# Side-chain replacements in a minibinder against bacterial protein YdfX

Target, YdfX: MKITPEQAREALDAWICRPGMTQEQATILITEAFWALKERPNIDVQRVTYEGGAIDQRALGVNRVKIFERWKAIDTRDKREKFTALVPAIMEATTG

Starting minibinder, 85 residues: SKFLRKLLRSDIAFVLLILLQANDDPEFKPFAKKFAAAGSYRAALAVVKELKKNTDDPFFKNFLRFTIQHLKRKIAAGGDGGDDD

A model of the two together, with the target as the first chain:
């Protein structure tokens, strides 16, 4: 059994609607999970957390737009490929 | 159900249910039903363990491993005692 990008999109949409969750918070968690992957996909996800826990607000904004306003649409071949590649990070981010 | 609301306070359990309900695959439908109908953390754990045995997707298996760990922590904390009322 395999998780499709459409299923992952549905789960992501539901997750960000839970109390206390926002697109920005989800982007931080997804980005941290992405950079923690042992085999990272070749997609452009910027680091958003510096040493000491400071957040790069510019990088956060860039990643949020890519994930939530472009790749999640899955309406072109490229967006589908990018979102599909991100699914492992999305799944890991929801584990807390 | 009262237990289902308690179970779904956890993001990982909530996300699992959404993933199972979103899949049109007939292999997933019975698991969505069993997971939603579990009346205890032990029953939910049994469903997730069975689901993990039935998937070959390494990313989904890893997610289910974390779900199993979460449910085991709830059981160890006495969650099946019904004291969350």
């Amino acid at each position: 059994m395999k998780i499709t990008p459409e299923q992952a999109r549905e789960a992501l949409d539901a997750w960000i609607c839970r109390p206390g969750m926002t697109q920005e918070q989800a982007t931080i968690l997804i980005t941290e999970a992405f950079w923690a992957l042992k085999e990272r996909p070749n997609i452009d996800v910027q680091r958003v957390t510096y040493e000491g826990g400071a957040i790069d607000q510019r990088a956060l904004g860039v990643n949020r737009v890519k994930i939530f306003e472009r790749w999640k649409a899955i309406d072109t071949r490229d967006k589908r490929e990018k979102f599909t590649a991100l699914v492992p990070a999305i799944m890991e981010a929801t584990t807390g | 159900s009262k237990f289902l609301r308690k179970l779904l306070r956890s993001d990982i359990a909530f996300v699992l249910l959404i993933l199972l309900q979103a899949n049109d695959d007939p292999e997933f439908k019975p698991f969505a039903k069993k997971f939603a109908a579990a009346g205890s953390y032990r029953a939910a754990l049994a469903v997730v363990k069975e689901l993990k045995k039935n998937t070959d997707d390494p990313f989904f298996k890893n997610f289910l491993r974390f779900t199993i760990q979460h449910l085991k922590r709830k059981i160890a904390a006495g969650g099946d005692g019904g004291d969350d009322d």

The site comprises the target's N-terminal loop (Met1 to Thr4), the helical surface from Gln7 to Trp15, the loop residue Arg18 and a second helical surface from Val87 to Thr95. Binder helix 2 lies mainly along the first surface and helix 5 along the second, while the loop preceding helix 5 meets the target's N-terminus. All structures and effects on binding described here are computational predictions, and none has been measured.

## F28Q

Phe28, in helix 3 of the starting design, rests against target Met1. Weaker binding to the target is computed for F28Q. Gln28 still touches Met1, but binder Asp57 loses its hydrogen bond to the backbone of target Ile3, which may account for the decline. The starting design remains the running best.

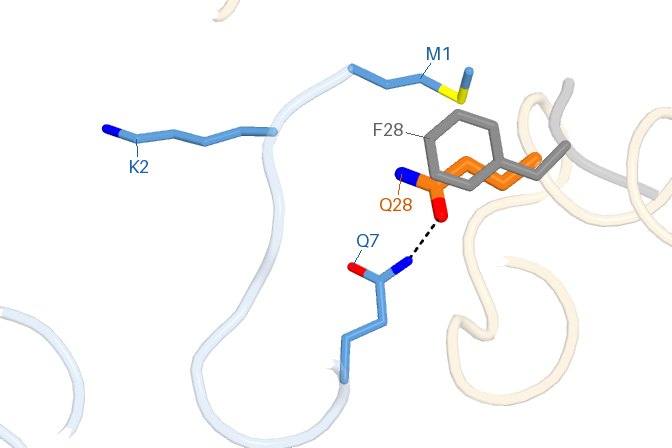
F28Q near target Met1, Lys2 and Gln7, with the old side chain in gray, the new one in orange and target residues in blue. Dashes in these pictures mark polar contacts in a single prediction; the text counts only contacts that most of the models share.

## F59T

Phe59, in binder helix 5, contacts target Pro88. Due to F59T, the predicted interaction is greatly reinforced. Thr59 touches both Pro88 and Met91 of the target, and binder Phe60 now reaches target Met1. The smaller side chain may let helix 5 seat more closely. F59T is carried forward.

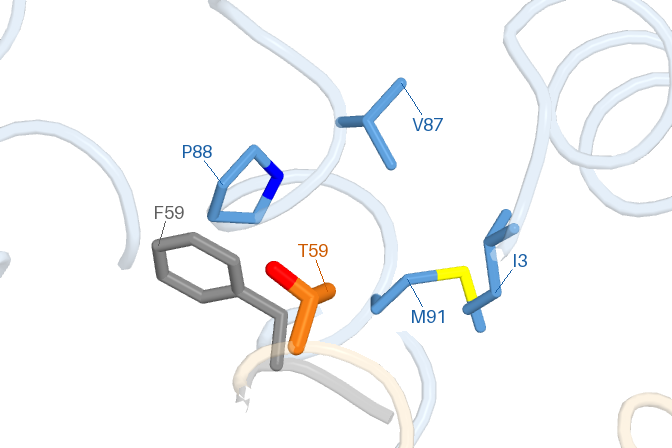
F59T with target Ile3, Val87, Pro88 and Met91.

## F14D

Phe14, in binder helix 2, lies against target Ala14 and Arg18. Following F14D, predicted affinity falls sharply relative to the running best. The variant cannot be placed reliably on the target. Aspartate could in principle pair with arginine, but apparently does not make up for the ring's nonpolar surface.

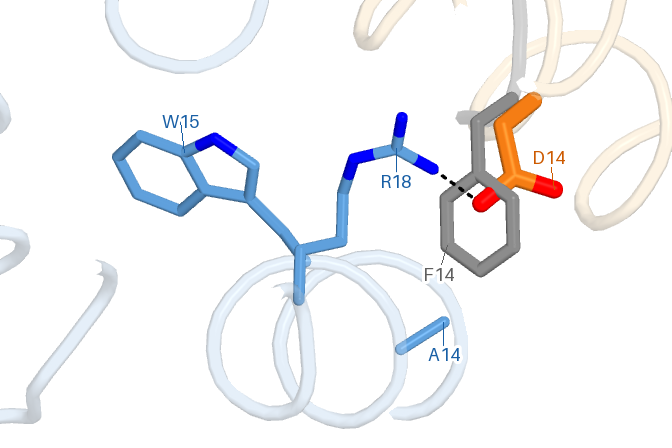
F14D with target Ala14, Trp15 and Arg18.

## F28Q on the F59T background

With Thr59 present, binder Phe28 still contacts target Met1. Essentially unaltered binding is computed for F28Q here. Gln28 keeps that contact, and this time the binder's Asp57 hydrogen bond survives, suggesting that the earlier penalty depends on context. The replacement is not retained.

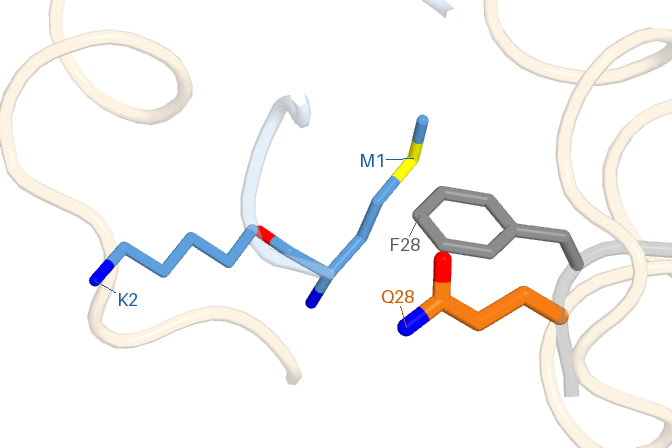
F28Q with target Met1 and Lys2.

## F31Y

Phe31, in binder helix 3, has no consistent contact with the target. With F31Y, the modelled interaction is largely undisturbed. Tyr31 reaches target Met1, but several binder residues already surround that methionine, so another may add little. Phe31 is kept.

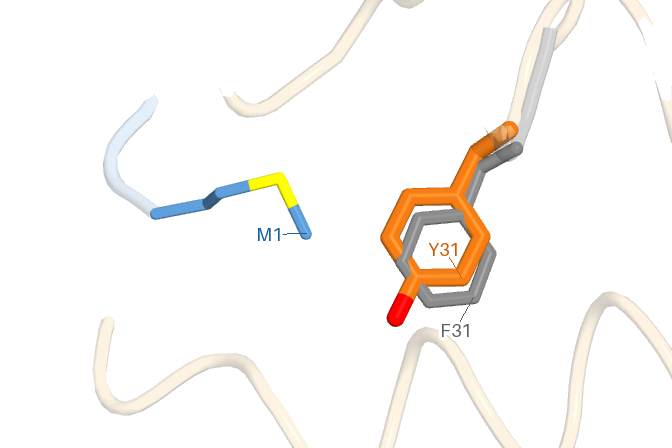
F31Y with target Met1.

## F14Q

Glutamine replaces the binder's Phe14, which covers target Ala14 and Arg18. Against the running best, predicted affinity decreases greatly following F14Q. Gln14 touches and hydrogen-bonds to Arg18 but leaves Ala14, while binder Val15 and Ile18 lose target Trp15 and Ala11, respectively. Together with F14D, this suggests that nonpolar packing here seats helix 2 in a way that a polar partner for Arg18 cannot.

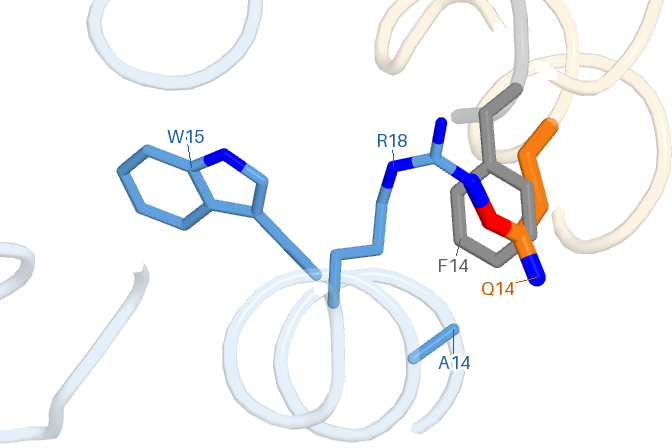
F14Q with target Ala14, Trp15 and Arg18.

## D57T

Asp57, in the binder loop before helix 5, touches target Lys2 and hydrogen-bonds to the backbone of target Ile3. Much weaker binding is computed for D57T. Thr57 bonds to the backbone of target Met1 instead, and binder Asp11 loses its packing against target Arg18. The carboxylate, a good acceptor for a backbone amide, probably holds the N-terminus in a position that a hydroxyl does not reproduce.

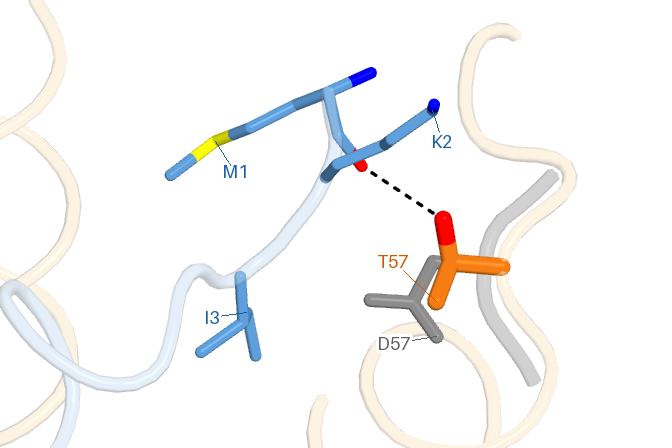
D57T with target Met1, Lys2 and Ile3.

## F63K

Phe63, in binder helix 5, sits against target Met91 and Thr95. Due to F63K, the predicted interaction is severely undermined. No dependable bound arrangement emerges, plausibly because lysine brings a charge onto a largely nonpolar patch.

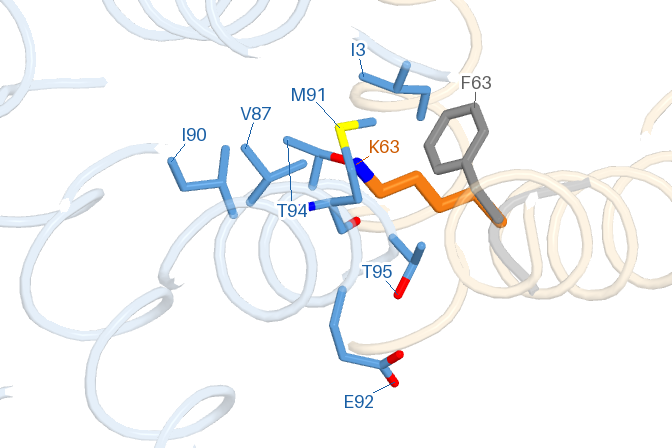
F63K, superimposed on the earlier design's pose, with target Ile3, Val87, Ile90, Met91, Glu92, Thr94 and Thr95.

## F28D

Aspartate replaces binder Phe28 beside target Met1. Predicted affinity following F28D stays near that of the running best. Asp28 still touches Met1, although binder Asp11, Ala22 and Asn23 lose packing against target Arg18, Glu10 and Gln7, respectively. As with glutamine, the ring appears dispensable on the F59T background. The running best is unchanged.

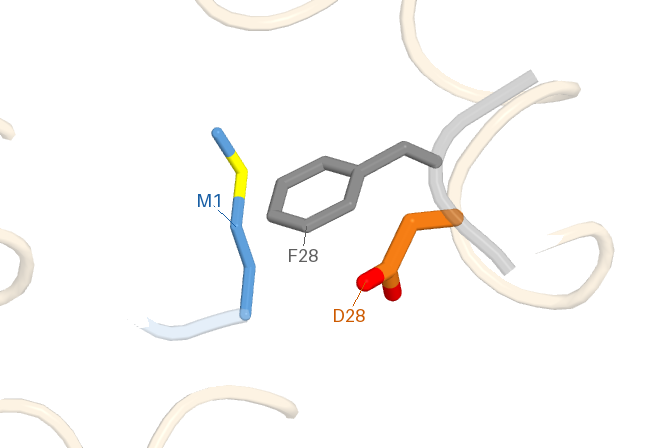
F28D with target Met1.

## L8Q

Leu8, in binder helix 1, hydrogen-bonds through its backbone to target Arg18. Much weaker binding is computed for L8Q. Gln8 makes no persistent target contact, and binder Asp11 and Val15 both lose hold of target Trp15. Because glutamine offers the same backbone, the leucine side chain probably acts indirectly, by positioning the junction of helices 1 and 2.

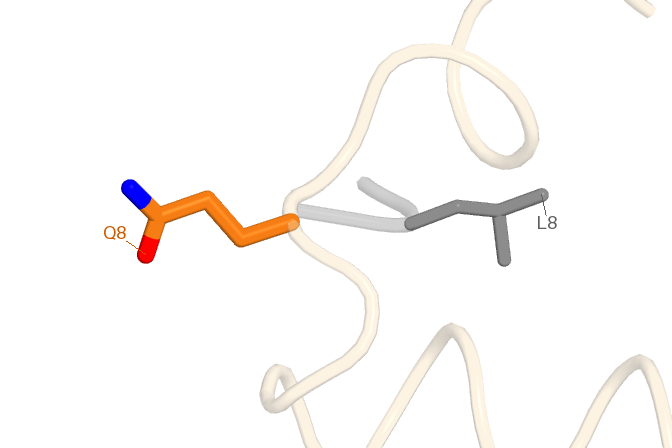
L8Q, with the old binder superimposed on the new pose and no target residue close enough to draw.

## D57Y

Tyrosine replaces binder Asp57, the partner of target Lys2 and the Ile3 backbone. Due to D57Y, the modelled interaction is strongly undermined. Tyr57 lies against target Met1, Lys2 and Ile3 but lacks the hydrogen bond. Binder Ala22 trades its contact with target Glu10 for a backbone hydrogen bond to target Gln7, which binder Asn23 no longer packs against. Broader contact seems a poor substitute for the bond to Ile3, which threonine also loses.

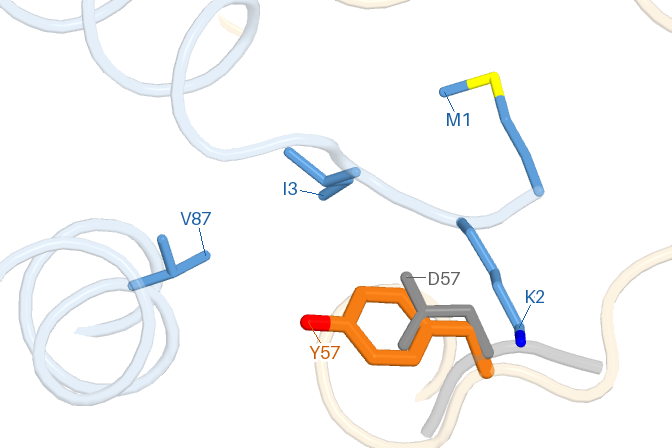
D57Y with target Met1, Lys2, Ile3 and Val87.

## P30E

Pro30, in binder helix 3, makes no sustained contact with the target. With the running best as reference, predicted affinity increases following P30E. Glu30 has no steady contact either, but binder Glu27 gains target Met1 and binder Phe28 gains target Ile3 and Gln7, while binder Phe60 loses Met1. Proline lacks the amide hydrogen used in helical bonding, so removing it may let helix 3 settle against the target, although an effect of the new charge is not excluded. F59T/P30E becomes the running best.

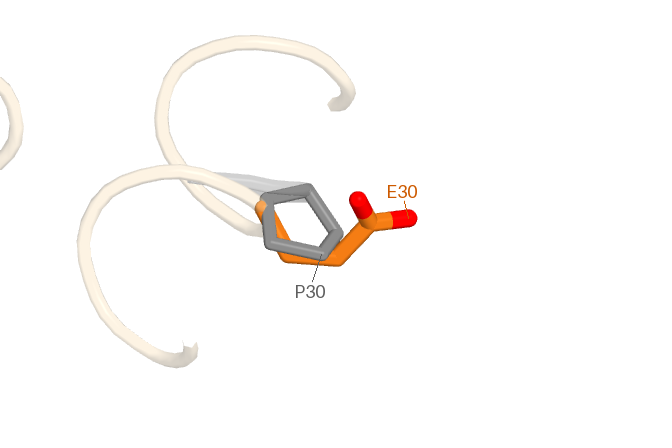
P30E, with no target residue close enough to draw.

## N23S

Asn23, in the binder loop after helix 2, touches and hydrogen-bonds to target Gln7. About the same binding is computed for N23S. Ser23 keeps the contact without the bond, and binder Phe28 gains target Lys2. This hydrogen bond appears to contribute little. Asn23 is kept.

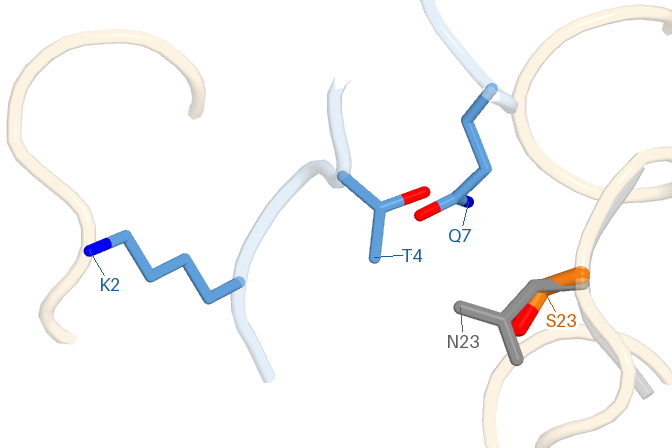
N23S with target Lys2, Thr4 and Gln7.

## D57T on the F59T/P30E background

Binder Asp57 still engages target Lys2 and the Ile3 backbone in the running best. Due to D57T, the predicted interaction is again severely undermined. This variant has no reliable placement on the target, so the added helix 3 contacts apparently do not relieve the dependence on aspartate.

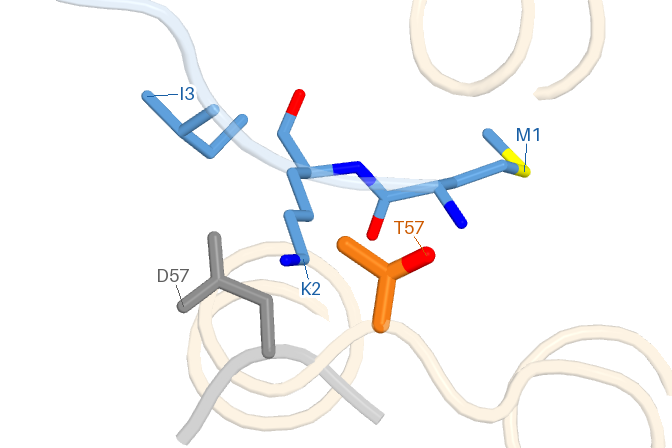
D57T, superimposed on the earlier design's pose, with target Met1, Lys2 and Ile3.

## F63Y

F63Y adds a hydroxyl to the binder ring that meets target Met91 and Thr95. Predicted affinity is roughly maintained relative to the running best. Tyr63 keeps both contacts, though binder Phe28 loses target Ile3 and binder Thr59 loses target Val87. The contrast with lysine suggests that this patch favors an uncharged ring. The replacement is not carried forward.

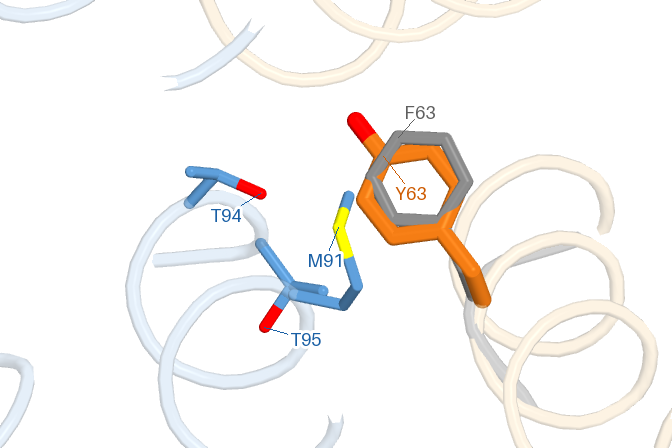
F63Y with target Met91, Thr94 and Thr95.

## D11A

Asp11, in binder helix 2, lies against target Trp15 and Arg18, forming a hydrogen bond with the first and a salt bridge with the second. Essentially unaltered binding is computed for D11A. Ala11 retains only packing against Arg18, and binder Ile18 and Phe28 lose target Ala11 and Ile3, respectively. The polar bonds may barely repay the cost of stripping water from the carboxylate. Asp11 stays.

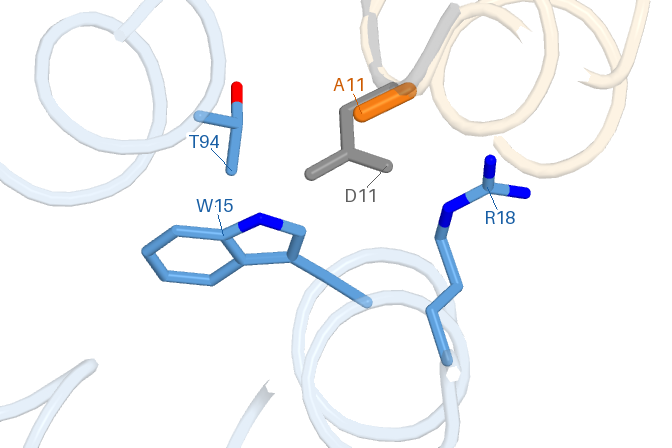
D11A with target Trp15, Arg18 and Thr94.

## T55V

Thr55, in the same binder loop as Asp57, touches target Met1 and hydrogen-bonds to its backbone. Due to T55V, the modelled interaction is undermined. Val55 only grazes Met1, binder Leu19 and Asn23 lose their hydrogen bonds to target Gln7, and binder Phe28 loses target Ile3. Valine resembles threonine in shape, making the missing hydroxyl the likely cause.

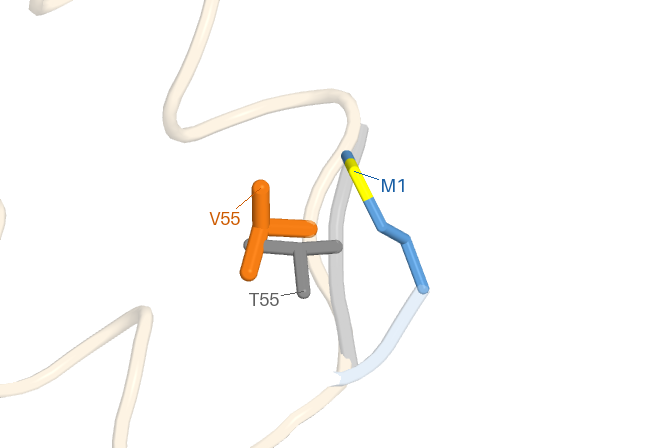
T55V with target Met1.

## F66L

Phe66, in binder helix 5, contacts target Glu92 and Thr95. Following F66L, predicted affinity remains close to that of the running best. Leu66 reaches both residues, so a smaller nonpolar side chain seems sufficient, even though binder Asp11, Phe28 and Phe63 lose packing against target Arg18, Gln7 and Thr95, respectively. Phe66 is kept.

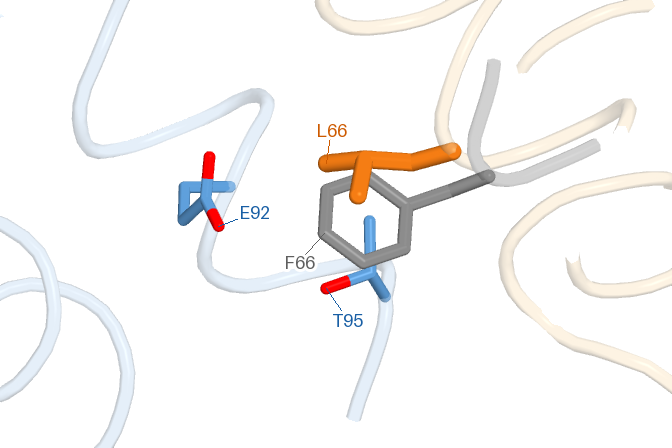
F66L with target Glu92 and Thr95.

## A22L

Ala22, at the end of binder helix 2, sits against target Gln7 and Glu10. Weaker binding is computed for A22L. Leu22 touches the same residues and binder Phe60 regains target Met1. Along helix 2, however, Asp11 and Ile18 lose packing against target Arg18 and Glu10, respectively, and Leu19 loses its backbone hydrogen bond to target Gln7. The extra bulk may lift the helix from the surface.

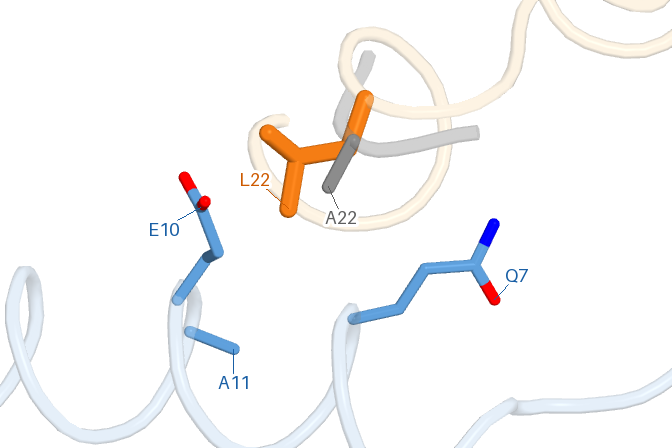
A22L with target Gln7, Glu10 and Ala11.

## The overall best design and what the target favors

The best design is F59T/P30E, which has a confidently modelled interface and is predicted to bind far more tightly than the start.

Its sequence: SKFLRKLLRSDIAFVLLILLQANDDPEFKEFAKKFAAAGSYRAALAVVKELKKNTDDPTFKNFLRFTIQHLKRKIAAGGDGGDDD

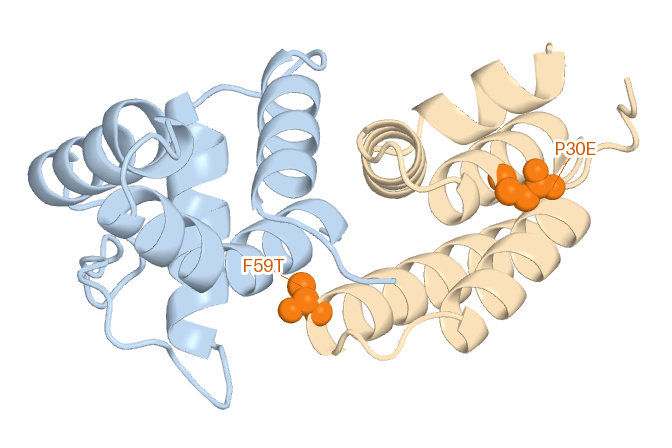
The whole F59T/P30E complex, with the target in pale blue, the binder in pale orange and the side chains that differ from the start as orange spheres.

The predictions favor a binder that combines nonpolar cover of the target's helices with hydrogen bonds to its N-terminal backbone. Binder position 14 favors phenylalanine over target Ala14 and Arg18, and position 63 an aromatic ring against target Met91 and Thr95. In the binder loop, Thr55 and Asp57 are preferred as partners for the backbones of target Met1 and Ile3. Leucine is favored at binder position 8, threonine over phenylalanine at 59, alanine over leucine at 22, and glutamate over proline at 30.

Binder positions 11, 23, 31 and 66 tolerate the replacements examined, as does 28 on the F59T background. The predictions disfavor polar or charged replacements at 14, glutamine at 8, lysine at 63, bulk at 22 or 59, and changes at 55 or 57 that give up their particular hydrogen bonds to the target backbone, even when other contacts are gained.